The binder covered a surface of an anti-sigma-factor antagonist from Verrucomicrobiota, formed mainly by helices near the target's C-terminus and neighbouring loops. The surface mixed nonpolar side chains with charged ones.

Target sequence, possibly one domain of the protein: MPSTPPVFLVNAHHEPVVVRVHGRATLHNSAPLKRFFQRLVEQGRRQFVLDFHDCTGVDSTFLGIIAGTSMQLLQAKPQGTLTLVRMNERVKELVTNLGLHKLPTVQLAKVDGYKPGAKDEVLPSEKLSEKEGARMILQAHENLVEIDASNRSKFQDVIAFLKSQTE

Starting sequence of the 81-residue minibinder: EEEEEEKDEELRAEAERLEIRFTSNKDLDIEMAKKMLKQLKIIIKQTNDLDLKWWLYEFFIKVSMAKEEIMEEEEEEERRR

Backbone model:
Amino acid sequence: MPSTPPVFLVNAHHEPVVVRVHGRATLHNSAPLKRFFQRLVEQGRRQFVLDFHDCTGVDSTFLGIIAGTSMQLLQAKPQGTLTLVRMNERVKELVTNLGLHKLPTVQLAKVDGYKPGAKDEVLPSEKLSEKEGARMILQAHENLVEIDASNRSKFQDVIAFLKSQTE
Amino acid sequence: EEEEEEKDEELRAEAERLEIRFTSNKDLDIEMAKKMLKQLKIIIKQTNDLDLKWWLYEFFIKVSMAKEEIMEEEEEEERRR
């Protein structure tokens, strides 16, 4: 198998924390990002940027993870922000279709001032057990339903099946 | 052990046939999507190949979203009549 380039490059040396997304961000590769966000929010970090300049696509699991982080930032004291920058049209359509823009902690911006630095670090991949992965996918879709009730019908089959896989 | 490998090979072939049907079917309808979702659940439960399971979960989500998109379009057409 050819080696795949890293999907997530991170820089947490300053505020904001910056995550650059390369290629496709999907259920196959988003677990380490989920843990990264959880850890940093728990450590008190409150300002995050996701840079999609080199991103070619996302799926609903990735966006559900983003929704979860955004809700955590909404409840944090002080409240945080998650800024999405440089999305292509397809990514932007899915973000808005699933309602992420409705969360007050989520900002969609055309910010051109950010430059990736040489100090960006690769976020290492993680292998999840089937049960761990199914829980991640389930939680991601429950997050999407929580931020926008119209997502309930969109993901009812997914949620019902994944609940049966994680009990 | 050889039975397990043969079973997983059959499950992979079945999953691939479903994918071909999904991607090549210009007239996918709600009932076809429901049947595909039912079959995908069975394959997911039976395989011991974790890489195949991740691929199947991804595919299950795609089919599920396609089904709901069709349902939404049909509801919108009903409202316009």
């Amino acid at each position: 198998m050819p080696s795949t380039p890293p999907v997530f490059l991170v820089n947490a040396h300053h505020e904001p924390v910056v995550v650059r997304v390369h290629g496709r961000a999907t259920l196959h590769n988003s677990a380490p990002l989920k843990r990264f966000f959880q850890r940093l929010v728990e450590q008190g970090r409150r300002q995050f940027v996701l840079d999609f300049h080199d991103c070619t696509g996302v799926d609903s699991t990735f966006l559900g993870i983003i929704a979860g982080t955004s809700m955590q930032l909404l409840q944090a004291k002080p409240q945080g922000t998650l800024t999405l920058v440089r999305m292509n049209e397809r990514v932007k359509e899915l973000v808005t279709n699933l309602g992420l823009h409705k969360l007050p902690t989520v900002q969609l911006a055309k910010v051109d001032g950010y430059k990736p630095g040489a100090k960006d670090e690769v976020l290492p991949s993680e292998k999840l057990s089937e049960k761990e992965g199914a829980r991640m996918i389930l939680q991601a879709h429950e997050n999407l339903v929580e931020i926008d009730a119209s997502n309930r019908s969109k993901f009812q089959d997914v949620i019902a099946f994944l609940k049966s896989q994680t009990e | 052990e050889e039975e397990e490998e043969e079973k997983d090979e059959e499950l992979r072939a079945e999953a691939e046939r479903l994918e071909i049907r999904f991607t090549s079917n210009k007239d996918l309808d709600i009932e076809m999507a429901k049947k595909m979702l039912k079959q995908l659940k069975i394959i997911i439960k039976q395989t011991n190949d974790l890489d195949l399971k991740w691929w199947l979960y991804e595919f299950f989500i795609k089919v599920s979203m396609a089904k709901e998109e069709i349902m939404e379009e049909e509801e919108e057409e009903e409202r316009r009549r």

All structures and outcomes here were computed from models of the interface, and none was measured. Each trial was compared with the parent sequence, the best design up to that point. Replacements always refer to the binder, whose second and third helices faced the target.

## Trial 1: position 60

Binding was evaluated for F60->M, which was predicted neither to help nor to hurt. F60, in the third helix, had rested against target D157, V158 and F161. Methionine kept the latter two, suggesting that a flexible nonpolar chain could stand in for the ring. Binder K41 took over K67's salt bridge to D157. The parent sequence was kept.

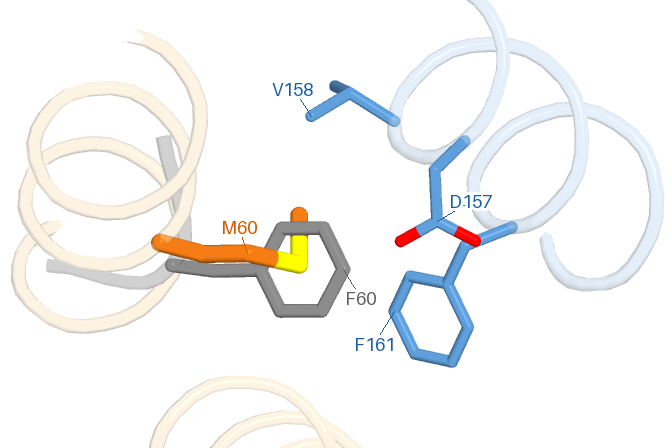
F60->M beside target D157, V158 and F161, with the old side chain gray, the new one orange and target residues blue. Dashes in these pictures mark polar contacts in a single prediction; some don't hold up in repeat predictions, and the text doesn't count them.

## Trial 2: position 64

The predicted affinity of the S64->F variant came out far behind that of the parent sequence. Serine had only grazed target K154, D157 and V158, whereas phenylalanine pressed against them and F155. Binder F60 and K67 both lost their contacts with D157, so the ring probably crowded its neighbours.

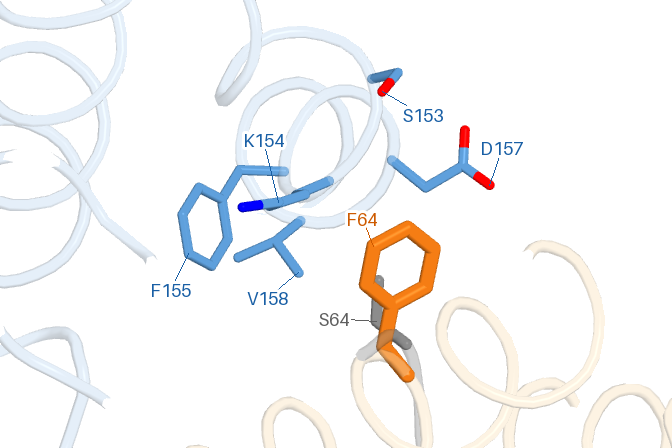
S64->F with target S153, K154, F155, D157 and V158.

## Trial 3: positions 37, 58, 60 and 68

Following L37->I, E58->A, F60->I and E68->M, modelled affinity decreased sharply. I37 made fuller contact with target D157, and M68 reached target L98. However, A58 could not hydrogen-bond to target H28, I60 retained only target V158, and binder I61 slipped off V158. Thinner coverage of the nonpolar patch may have mattered, though no replacement was isolated.

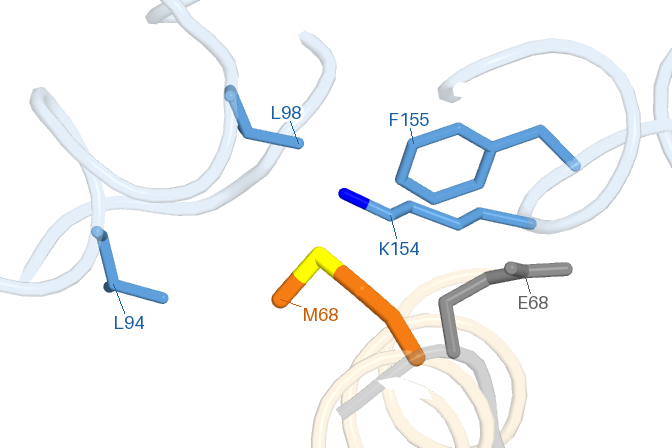
E68->M with target L94, L98, K154 and F155, the old binder laid onto the new pose.

## Trial 4: position 37

L37->Q probably improved binding, according to the prediction. Leucine, in the second helix, had hardly reached target D157, while glutamine hydrogen-bonded to it. An amide donor suits a carboxylate better than a hydrocarbon does, which plausibly explained the gain. Binder Y57 also came to rest against target Q165. This variant became the parent sequence.

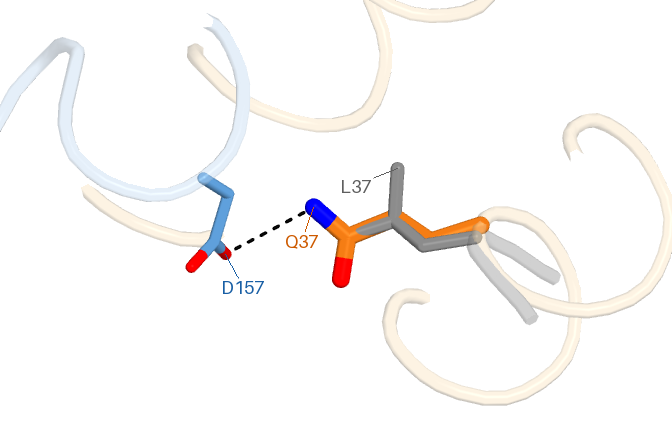
L37->Q with target D157.

## Trial 5: position 54

In the model, W54->F neither helped nor hurt binding. Tryptophan had spread across target S129, E130, G133 and I137, while the smaller ring touched only G133. The extra coverage apparently contributed little. The parent sequence kept W54.

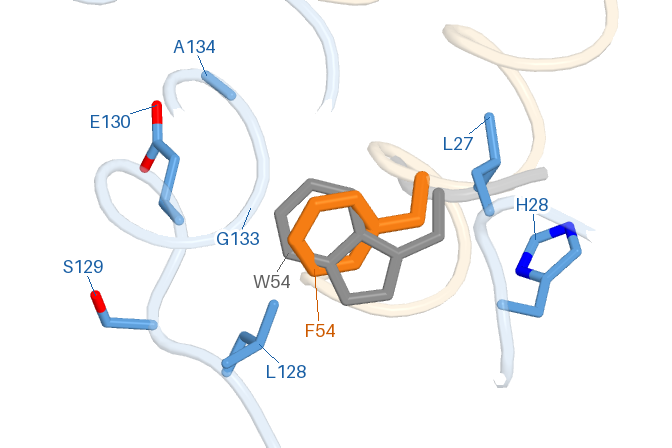
W54->F with target L27, H28, S129, E130 and G133.

## Trial 6: positions 19, 37, 53 and 60

The variant with E19->V, Q37->K, K53->M and F60->W came out far behind in predicted affinity. Position 19 lay away from the target. K37 formed a salt bridge with target D157, but binder K67 lost its own, and M53 gave up the one with target E130. W60 stayed on target V158 and F161, while binder Y57 lost target Q165. Lost polar pairings or tryptophan's bulk could each have been responsible.

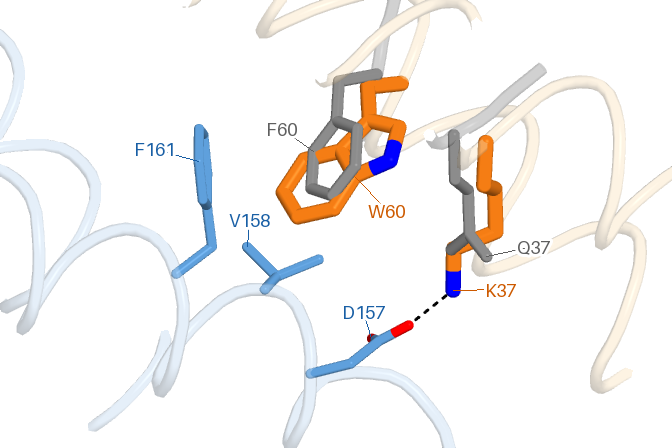
F60->W and Q37->K with target D157, V158 and F161.

## Trial 7: positions 55, 58, 60 and 61

With W55->E, E58->N, F60->D and I61->V, computed affinity fell steeply. D60 brought a negative charge near target D157 and abandoned V158 and F161, a likely cost. N58 hydrogen-bonded to target D59 but lost glutamate's bonds to R24 and H28. E55 left target M1, and V61 added target F155. Binder Y57 also came away from target I137 and Q165.

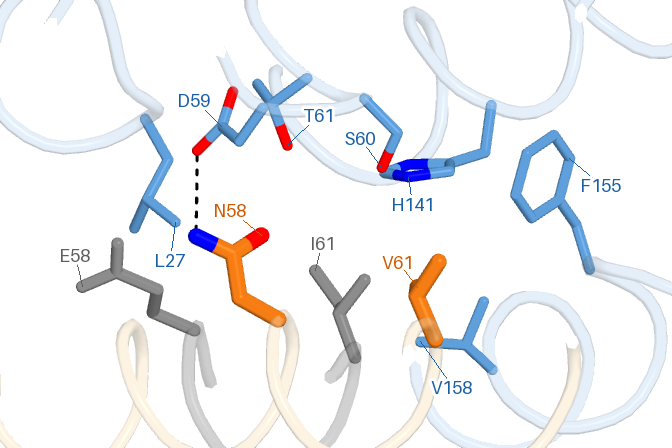
E58->N and I61->V with target L27, D59, F155 and V158.

## Trial 8: positions 41, 50, 57 and 61

Together, K41->Y, L50->R, Y57->L and I61->M were predicted to impair binding severely. Y57 had spanned target I137, F161 and L162 and hydrogen-bonded to Q165, whereas leucine reached only F161. Y41 stayed on F161, R50 exchanged target E130 for the L128 backbone, and M61 extended to target L27 and H141. These gains perhaps could not offset losing the tyrosine and binder Q37's hydrogen bond.

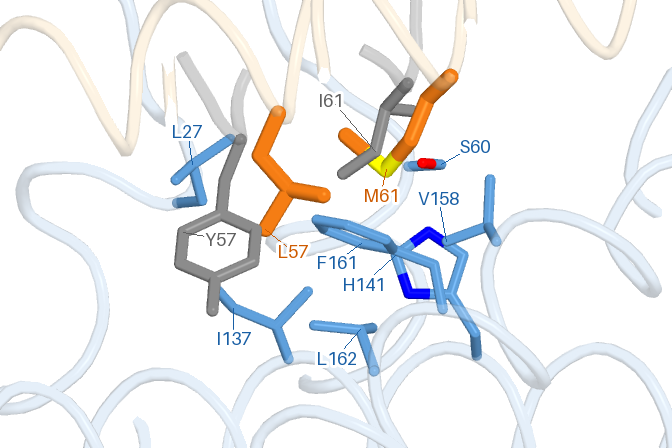
Y57->L and I61->M with target L27, I137, H141, V158, F161 and L162.

## Trial 9: position 64

Evaluation of S64->T predicted neither a benefit nor a penalty. Threonine settled against target V158, which serine had only brushed, and binder Y57 loosened its contact with target Q165. An extra methyl group seemed to fit where a ring had not. S64 was retained.

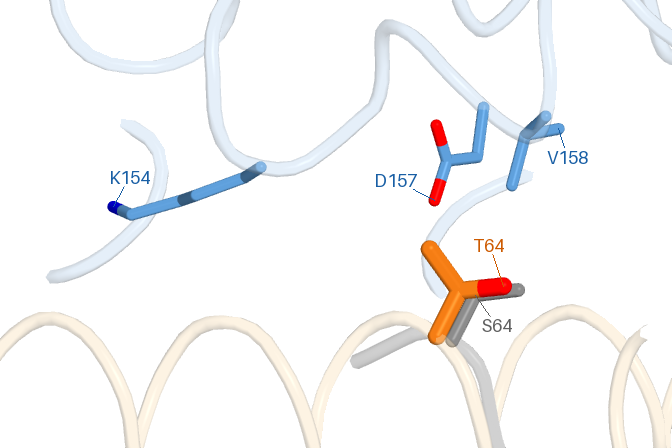
S64->T with target K154, D157 and V158.

## Trial 10: positions 16, 41, 57 and 68

The modelled affinity of the E16->W, K41->L, Y57->W and E68->D variant came out behind. W16 made no steady target contact, and L41 remained on target F161. D68 gained a hydrogen bond to target S153 and a salt bridge with K154. W57 shifted toward target E130, G133 and A134, leaving L162 and Q165, which may have outweighed those gains.

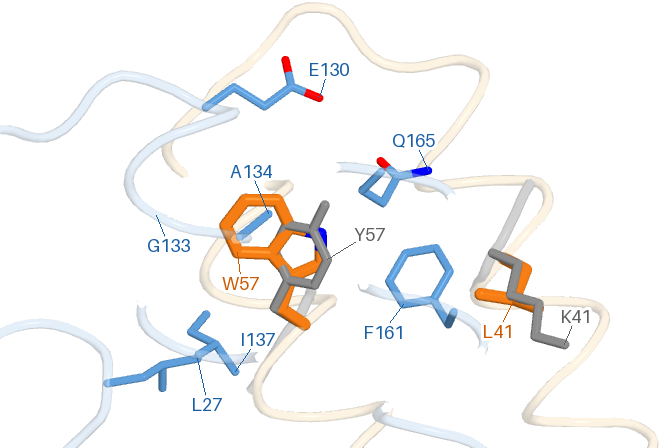
Y57->W and K41->L with target E130, G133, A134, I137, F161 and Q165.

## Trial 11: position 54

After W54->T, predicted affinity was maintained. Threonine gave up all of tryptophan's contacts along target S129 to I137 and touched H28 instead. As with phenylalanine, this suggested that a large side chain was dispensable here. The parent sequence stayed unchanged.

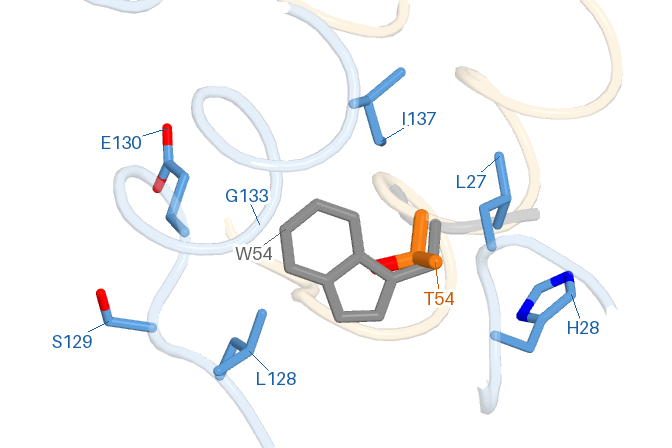
W54->T with target H28, S129, E130, G133 and I137.

## Trial 12: positions 44, 50, 54 and 68

I44->V, L50->T, W54->F and E68->H together were predicted to improve binding. V44 remained on target F161, T50 on E130, and F54 on E130 and G133. H68 kept target S153 and K154 without placing a negative charge near D157. That relief may have helped, even though binder E58 lost its salt bridge with target R24, but no single replacement could be credited. All four joined Q37 in the new parent sequence.

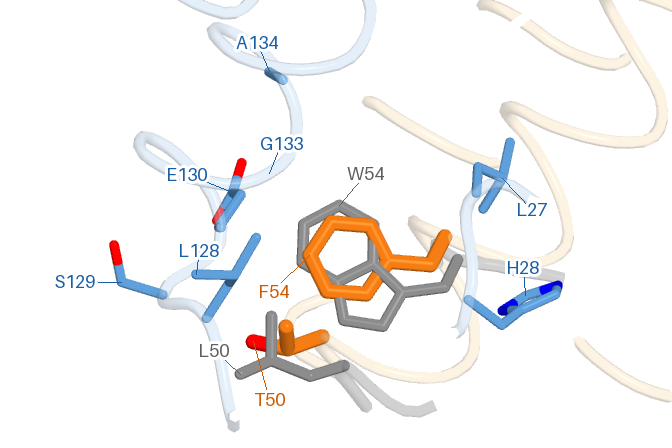
W54->F and L50->T with target L128, S129, E130 and G133.

## Trial 13: positions 37, 57, 58 and 65

Binding was modelled for Q37->H, Y57->K, E58->Y and M65->Y, which together hurt it. H37 touched target D157 without a hydrogen bond, and K57 lost target A134, F161 and the hydrogen bond to Q165. Y58 hydrogen-bonded to target R24 instead of H28, while Y65 reached beyond target F155 to L94, K154 and N97. These peripheral additions apparently did not compensate for the losses.

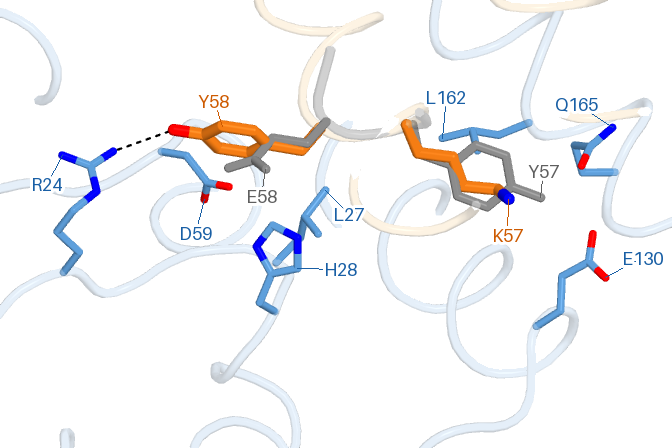
Y57->K and E58->Y with target R24, L27, H28, D59, L162 and Q165.

## Trial 14: position 64

On the updated parent sequence, the S64->T variant came out even in predicted affinity. Threonine again leaned on target V158, and the rest of the interface held. That added contact seemed too minor to matter, and serine stayed.

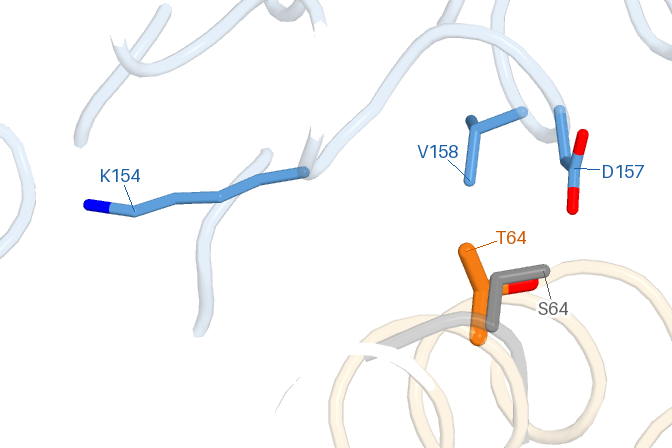
S64->T with target K154, D157 and V158.

## Trial 15: positions 53, 54, 60 and 68

Following K53->I, F54->L, F60->G and H68->K, expected affinity dropped greatly. Glycine left target V158 and F161 without their aromatic partner and probably made the helix less stable. I53 lost the salt bridge with target E130, L54 only skimmed the surface, and binder Y57 lost its hydrogen bond to target Q165. K68 gained one to target S153, evidently not enough.

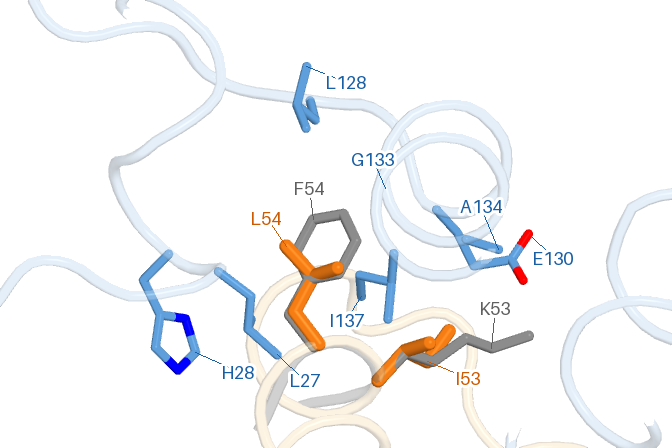
F54->L and K53->I with target L27, H28, E130, G133 and I137.

## Trial 16: positions 44, 55, 66 and 75

V44->T, W55->F, A66->K and E75->A probably made no difference to predicted binding. Threonine, shaped much like valine, still lay against target F161. Position 55 only grazed target H28 with either ring, and positions 66 and 75 had no steady target contact. None was carried forward.

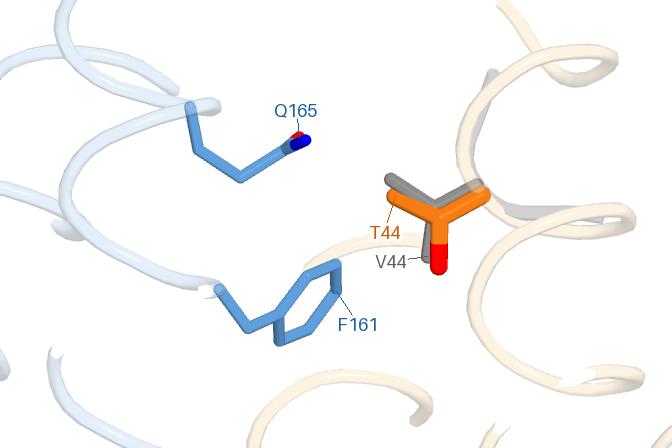
V44->T with target F161 and Q165.

## Trial 17: positions 53, 54, 60 and 64

K53->R, F54->Y, F60->I and S64->D were evaluated together and predicted to hurt binding badly. R53 preserved the salt bridge with target E130, Y54 turned toward target L27 and H28, and I60 kept target V158 and F161 but lost D157. D64 hydrogen-bonded to the V158 backbone yet brought its charge near D157. Repulsion may have contributed, as may the loss of the hydrogen bonds from binder Q37 and Y57.

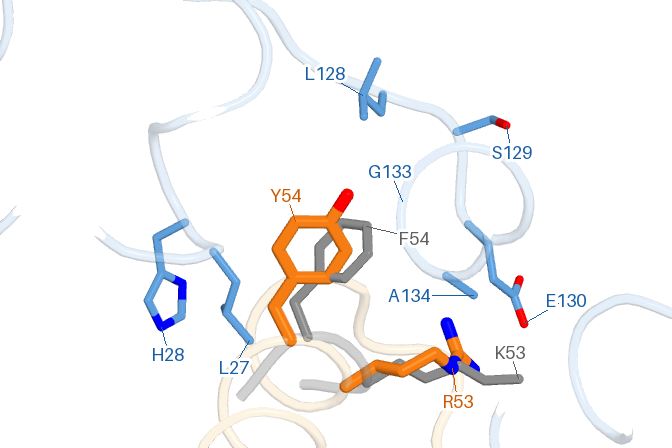
F54->Y and K53->R with target L27, H28, E130 and G133.

## What the target wants

The best design came from trial 12 and carried L37->Q, I44->V, L50->T, W54->F and E68->H. It was predicted to bind better than the starting design, with a confidently modelled interface.

Final sequence: EEEEEEKDEELRAEAERLEIRFTSNKDLDIEMAKKMQKQLKIIVKQTNDTDLKFWLYEFFIKVSMAKHEIMEEEEEEERRR

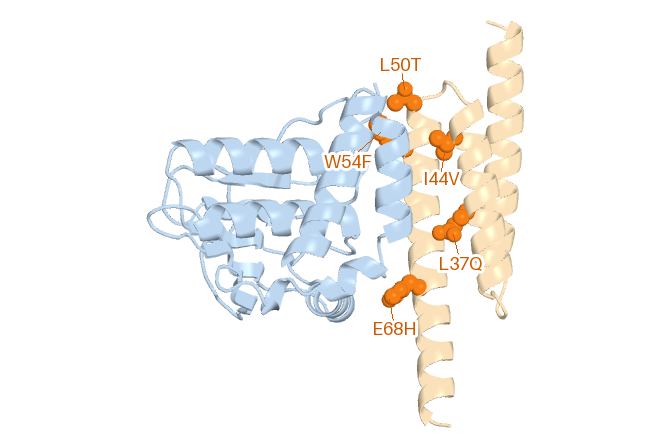
The final complex, with the target pale blue, the binder pale orange and side chains that differ from the start as orange spheres.

The predictions favored nonpolar cover for target I137, V158, F161 and L162, supplied chiefly by binder Y57, F60 and I61, with K41 and V44 flanking F161. Tyrosine at 57 also hydrogen-bonded to target Q165. At 60, phenylalanine or methionine served. Every other replacement at 57 or 60 appeared in a poorer variant, although always alongside other changes.

Around that patch, the models favored polar partners for the target's acids: binder Q37 and K67 for D157, and K53 for E130. Glutamine at 37 was the only replacement predicted to help on its own. Binder E58 hydrogen-bonded to target H28, while M65 and H68 covered the target's S153 to F155 stretch. Position 54 tolerated tryptophan, phenylalanine or threonine, whereas 64 preferred a small, neutral serine or threonine.

The predictions argued against a bulky ring at 64 and, less directly, against acids at 60 or 64 near target D157, or giving up the central nonpolar cover for extra contacts at the edge.